Student: What is the target?

Tutor: It is RAN binding protein 1 from Giardia, possibly just one domain of it. The site consists of several strands and their adjoining loops.

Student: The target's sequence is MSDTTTSTNTTSTEATKCGEGEVDYFRIRGKVYRFADNEWKERGQGELLIAHNVEKKRYRLLLHRDQTLKCAVNLPLIEGVVIKQMGSSDKAVTLAGLDFSDNEEKQTMFAVKFPEEWMCKNFRTAIESALAGKELKDEDLLEPPKPTKKPDEDVEGETKEEKK

The starting minibinder, 66 residues long, is QPKFKNPEEALAFYLILAMEEGRYGEEATEEFLREMYKQFPNADESDVEYFREMMRAFREAAEKRQ

Computed backbone of the complex, before any changes:
């Protein structure tokens, strides 16, 4: 495959790749469920890719399963796509739209789960940025949390109460 | 209505049904919540708020397409 366009020399193990005319916009690993037969069923696990067709000014979300390489998600990021945090988890979102992974248009709901909250937030940011047609810069994305040395000036270790 | 394992699955089912029927209004929202509450009378308010937000988002998305 790629001969000269990317500078990555490592052997790629990622199953999800752009199609012709597309470039990488955003990649993140996650697990995807699809709602079918009245339950959330695992649809695929691997690298989620937002591909950008620059000439046609279109974005789509892709996932090919790690093991089988079969398409698990092929969802154009067009008007009508909905992404919202799931009420049950800071690490998961619902993503709804027209999916073409089964080679026909199908209104679909996906749940996408991540190991960490910052990953979920970055995924939301990237999807929303693509829906808006905006450039996504590394500064728009969170990094993994790191311990910070801070000038401890305030006494705030208190009062975080939640009542139900 | 089908039997669901938890409120999240029930609400997902009703969101799919809303999309299939093109019904995103308050009447549909309340009807679907009543059905969910039959199986999950103690569903957390966060699940309910999530469902209302999703229905609103679908309604708004549908209006933009038209």
């Amino acid at each position: 495959m790629s001969d000269t366009t990317t500078s990555t020399n490592t052997t790629s193990t990622e199953a999800t790749k752009c199609g012709e005319g597309e470039v990488d916009y955003f990649r993140i690993r996650g697990k995807v469920y699809r709602f079918a037969d009245n339950e959330w069923k695992e649809r695929g696990q691997g690298e989620l890719l937002i591909a950008h067709n620059v000439e046609k000014k279109r974005y789509r979300l892709l996932l090919h399963r790690d093991q089988t390489l079969k398409c698990a998600v092929n969802l154009p990021l067009i008007e009508g796509v909905v992404i919202k945090q799931m009420g049950s988890s800071d690490k998961a979102v619902t993503l709804a739209g027209l999916d073409f992974s089964d080679n026909e248009e199908k209104q679909t709901m996906f749940a996408v789960k991540f190991p960490e909250e910052w990953m979920c937030k970055n995924f939301r940011t990237a999807i929303e940025s693509a829906l808006a047609g905006k450039e996504l810069k590394d500064e728009d994305l969170l990094e993994p949390p790191k311990p910070t040395k801070k000038p401890d000036e305030d006494v705030e270790g208190e009062t975080k109460e939640e009542k139900k | 209505q089908p039997k669901f394992k938890n409120p999240e699955e029930a609400l997902a089912f009703y969101l799919i049904l809303a999309m299939e029927e093109g019904r995103y209004g308050e009447e549909a929202t309340e009807e679907f919540l009543r059905e969910m509450y039959k199986q999950f009378p103690n569903a957390d308010e966060s699940d309910v708020e999530y469902f209302r937000e999703m229905m609103r988002a679908f309604r708004e998305a549908a209006e933009k397409r038209q």

How are changes to it judged?

Tutor: Each trial is compared with the baseline, the best design so far. All structures and binding outcomes here come from computation, not measurement.

Student: What does Y50Q do, in the binder's helix 3?

Tutor: The starting design has no reliable placement on the target, so Y50 has no contacts to go by. Predicted binding is unchanged. The placement stays uncertain, which tells us little about this position.

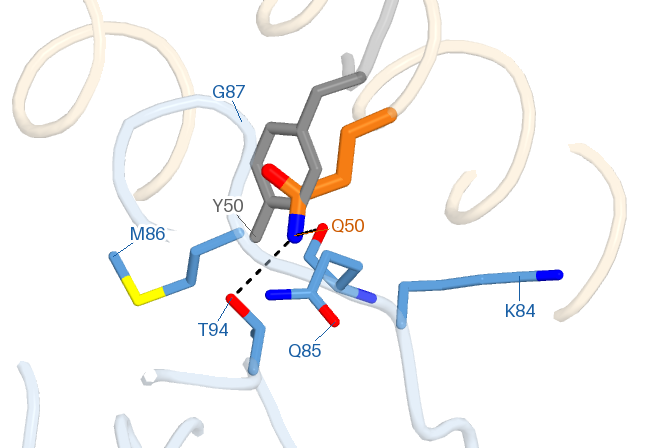
Y50Q near target M86 and T94, with the old side chain gray, the new orange and target residues blue. Dashes in these pictures mark polar contacts in a single prediction; only those that persist from model to model count as bonds in the text.

Student: And E8V in helix 1 with A57L in helix 3?

Tutor: Neither original residue has dependable contacts. The pair is predicted to impair binding, and with the pose still unsettled, no structural reason can be given.

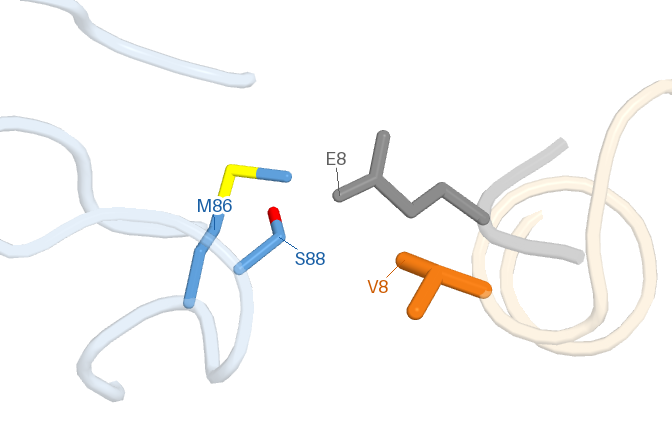
E8V with target M86 and S88.

Student: What about I16M, in helix 1?

Tutor: I16 likewise has no established partner. Predicted binding is greatly improved, and this becomes the baseline. The binder now has a credible pose, with M16 against target F35 and M109. Unbranched, flexible methionine probably fits this hydrophobic patch better than isoleucine.

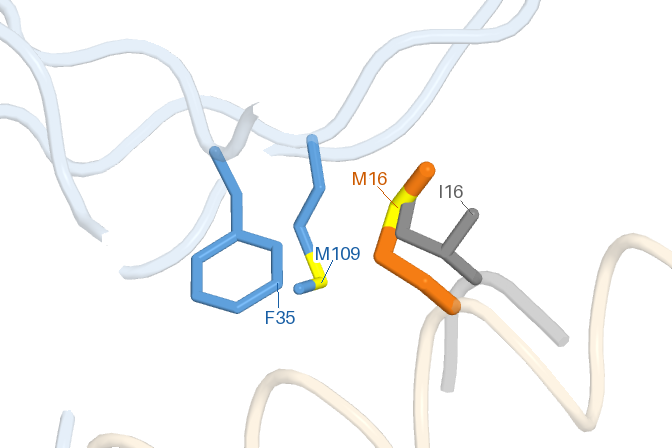
I16M with target F35 and M109.

Student: How does F13M fare, a turn earlier?

Tutor: F13 rests against target F35 and N38. The change is predicted to destabilize the complex. M13 keeps only F35, and binder E8 loses its hydrogen bond to target S88. A flat ring may span the two residues better.

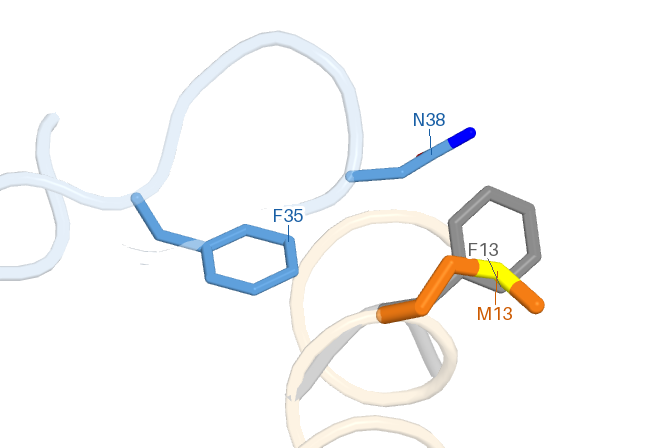
F13M with target F35 and N38.

Student: What happens with L15V and M54F together?

Tutor: L15, in helix 1, touches target M109, while M54, in helix 3, lies on V82, K84 and T94. Predicted binding is sharply reduced. V15 keeps M109, and F54 trades T94 for A96 and M109. Contacts shift elsewhere too, with binder S46 losing its hydrogen bond to target G87. The rigid ring may displace the helix, but either change could be responsible.

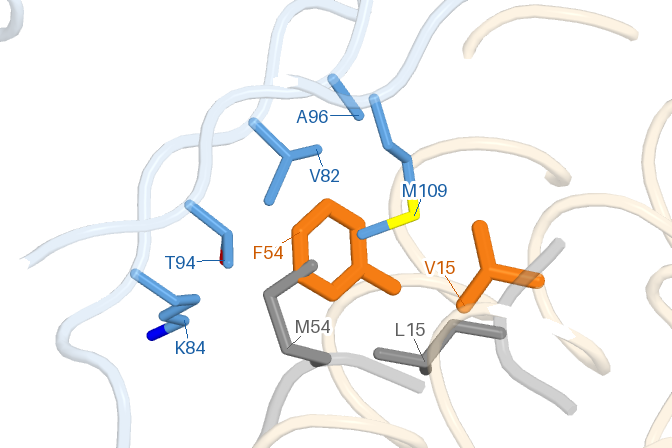
M54F and L15V with target V82, K84, T94, A96 and M109.

Student: And E9Y, in helix 1?

Tutor: E9 sits against target E39, putting two negative charges close together. Tyrosine is predicted to impair binding. It removes the repulsion and touches E39 and W40, but binder S46 again loses its bond to G87. Perhaps the bulky ring nudges the binder out of position.

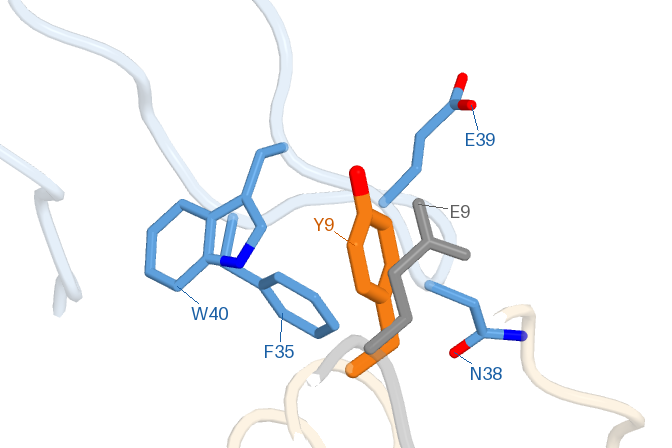
E9Y with target E39 and W40.

Student: What about R65N, at the end of helix 3?

Tutor: R65 only grazes target E79 and G80. Predicted binding is reduced, although N65 settles against E79. Arginine's positive charge may be useful near that glutamate even without a salt bridge.

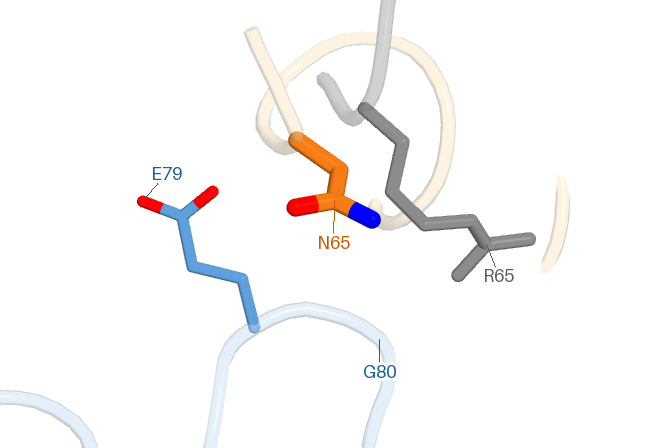
R65N with target E79 and G80.

Student: And S46F, earlier in that helix?

Tutor: S46 hydrogen-bonds to the backbone of target G87. The change is predicted to destabilize the complex. F46 leans on G87 but has no hydroxyl to make the bond, a likely cost, and binder E8 loses contact with target M86.

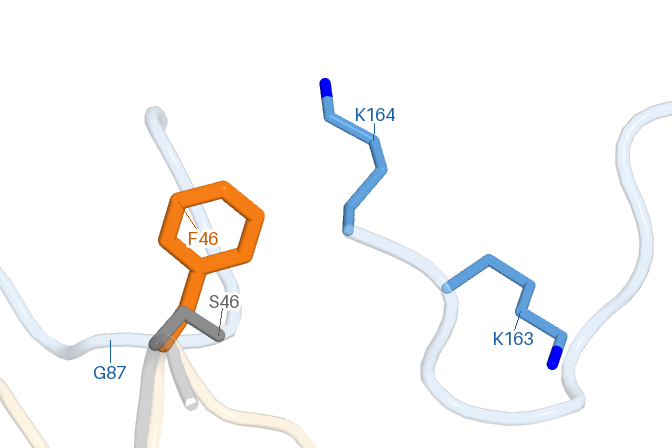
S46F with target G87.

Student: What comes of E8M with Y50R?

Tutor: E8 touches target M86 and hydrogen-bonds to S88. Y50 lies across target Q85, M86, G87 and T94, hydrogen-bonding to T94. Predicted binding is drastically reduced, and the pose becomes uncertain. Disturbing two attachments to the same loop may be too much, though their effects cannot be separated.

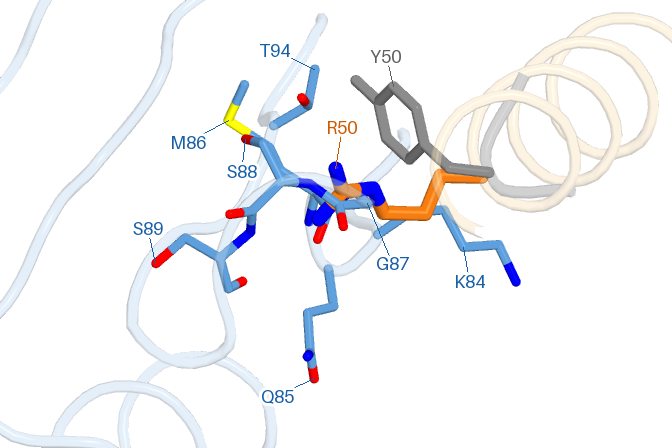
Y50R, with the variant laid onto the earlier pose, near target M86, G87 and T94.

Student: How about R65Y?

Tutor: The baseline's arginine just brushes target E79 and G80. Tyrosine is predicted to impair binding, even though it packs against both and binder S46 gains packing on G87. Two neutral replacements now suggest that charge matters more here than contact.

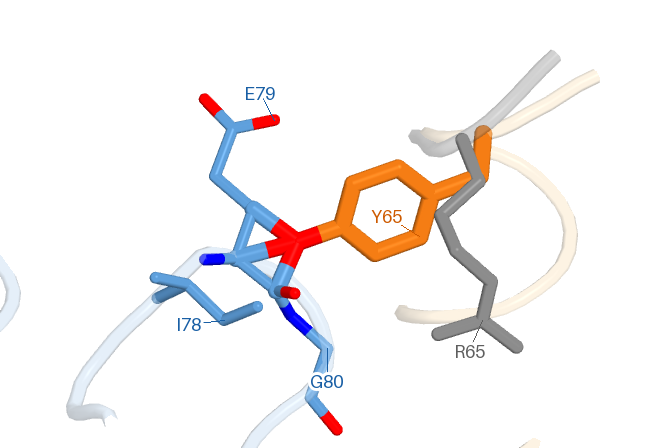
R65Y with target E79 and G80.

Student: What do E8D and F58L do together?

Tutor: E8 contacts target M86 and S88, and F58, in helix 3, covers V82 and A96. The pair is predicted to stabilize the complex greatly, and both changes enter the baseline. D8 keeps M86 and the S88 hydrogen bond, while L58 touches only V82. Binder D47 gains a hydrogen bond to the S88 backbone, and binder S46 and K64 gain packing on G87 and E79 respectively. Smaller side chains may let the helices seat more closely, but neither change can be credited alone.

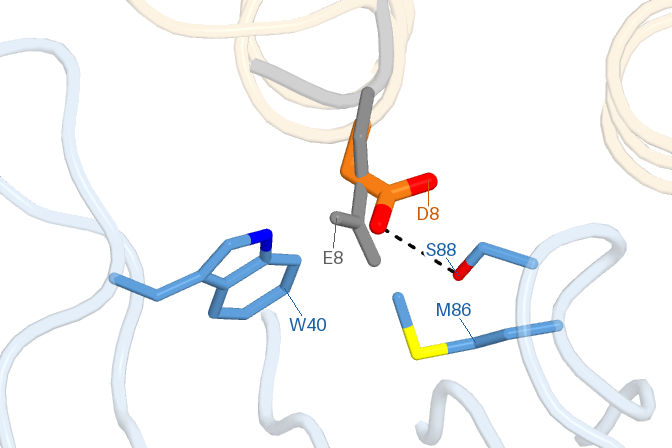
E8D with target W40, M86 and S88.

Student: And E9N?

Tutor: In this baseline E9 touches target F35 and E39, still charge against like charge, and hydrogen-bonds to the W40 backbone. Asparagine is predicted to improve binding and is carried forward. N9 gives up F35 but keeps the E39 contact and the bond, without the repulsion. Tyrosine was neutral too, so compact size probably matters as well.

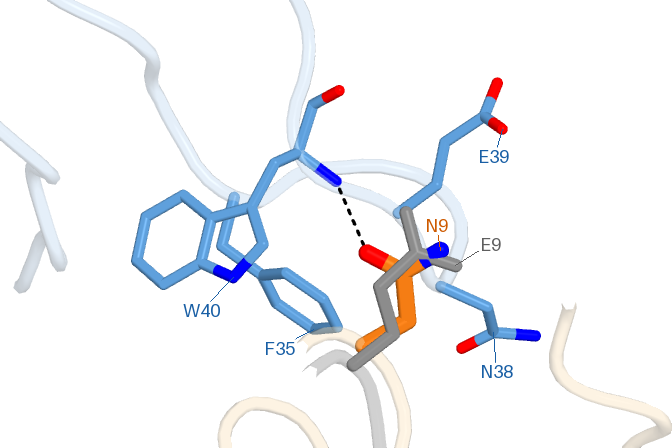
E9N with target F35, E39 and W40.

Student: What does F13Y do?

Tutor: F13 still lies on target F35 and N38. Predicted binding is essentially unchanged, so the baseline stays. Y13 keeps both contacts, suggesting that the ring does the work and the hydroxyl adds little.

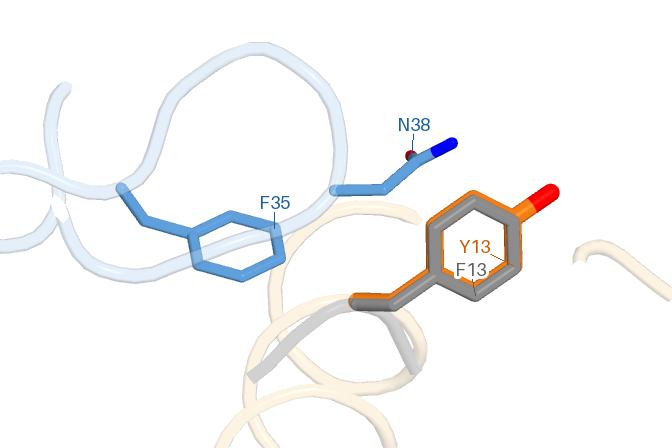
F13Y with target F35 and N38.

Student: What about Y50E with A61I, both in helix 3?

Tutor: Y50 spans target Q85 to G87 and bonds to T94, while A61 sits against G80. The pair is predicted to impair binding severely, leaving no trustworthy pose. Losing the ring or crowding G80 could each explain it.

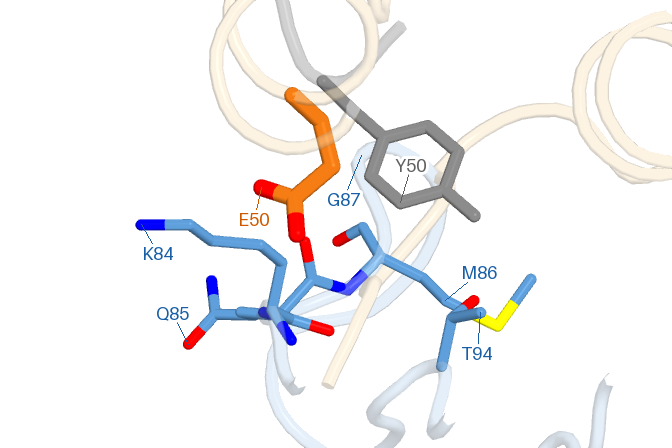
Y50E, with the variant laid onto the earlier pose, near target M86, G87 and T94.

Student: And A12G, in helix 1?

Tutor: A12 nestles against target F35 and W40. Predicted binding is about the same, and alanine stays. G12 only skims F35, W40 and M109, so the methyl group apparently contributes little.

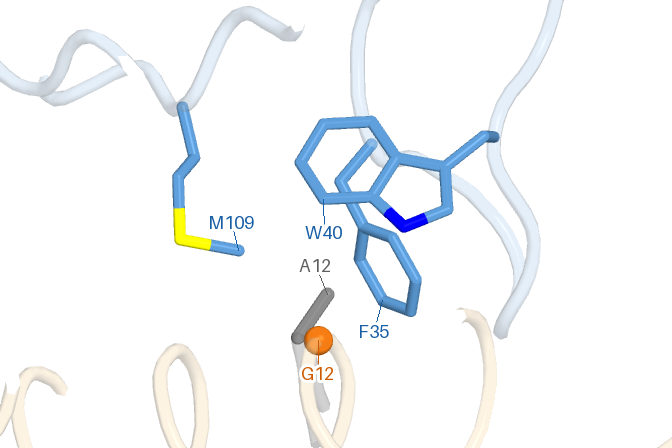
A12G with target F35, W40 and M109.

Student: How do F4L and F13I fare together?

Tutor: F4, in the binder's opening loop, touches target N38, and F13 touches F35 and N38. They are predicted to destabilize the complex strongly, and the placement is no longer reliable. This fits a preference for a ring at position 13, though F4L may share the cost.

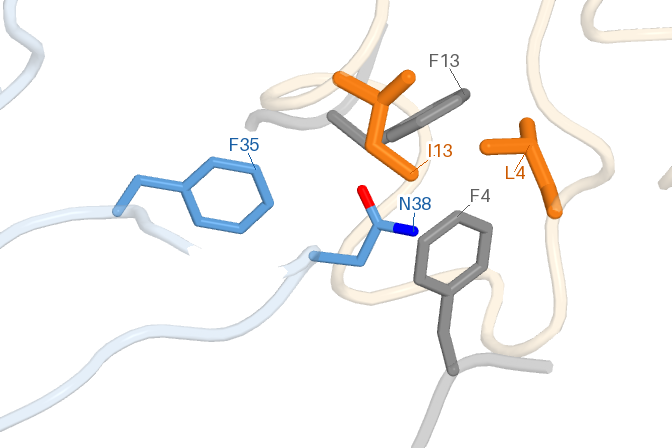
F13I and F4L with target F35 and N38.

Student: What does Y50E do alone?

Tutor: Y50 again covers target Q85, M86, G87 and T94, with its hydrogen bond to T94. Predicted binding is greatly reduced. E50 keeps only M86 and adds a hydrogen bond to the G87 backbone. Binder D8 loses its contacts with W40 and M86, and S46 loses its G87 bond. The ring probably anchors this region, and its loss could account for the result with A61I. Y50Q likely made no difference because the starting design had no settled pose to lose.

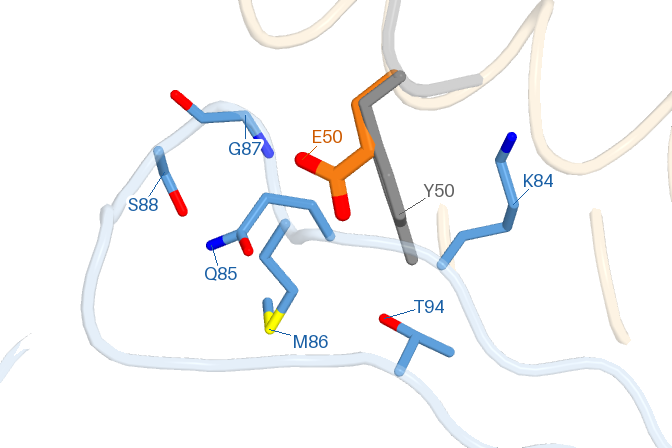
Y50E with target M86, G87 and T94.

Student: Which design is best overall?

Tutor: The one carrying E8D, E9N, I16M and F58L. Its predicted binding is greatly improved over the start, and its interface is modelled with confidence. Its sequence is QPKFKNPDNALAFYLMLAMEEGRYGEEATEEFLREMYKQFPNADESDVEYFREMMRALREAAEKRQ

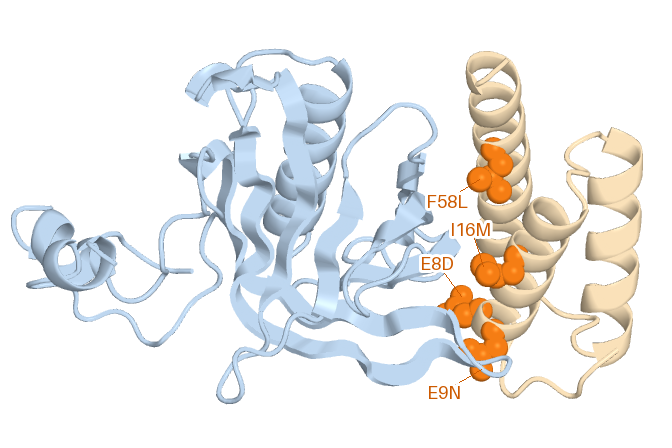
The final complex, with the target pale blue, the binder pale orange and side chains that differ from the start as orange spheres.

Student: So what does this target want from a binder?

Tutor: In helix 1, the predictions favor methionine at 16 against target F35 and M109, an aromatic ring at 13 against F35 and N38, and a compact, neutral hydrogen-bonding residue at 9 beside E39 and W40. Position 12 tolerates alanine or glycine.

In helix 3, they favor tyrosine at 50 across the target's Q85 to G87 stretch and T94, serine at 46 for the G87 backbone, and arginine at 65 near E79. Aspartate at 8 with leucine at 58 is favored as a pair, as is keeping L15 with M54.

They disfavor glutamate at 9 or 50, large rings at 9 or 46, and giving up the ring at 13 or the charge at 65. Added contact alone does not assure better predicted binding.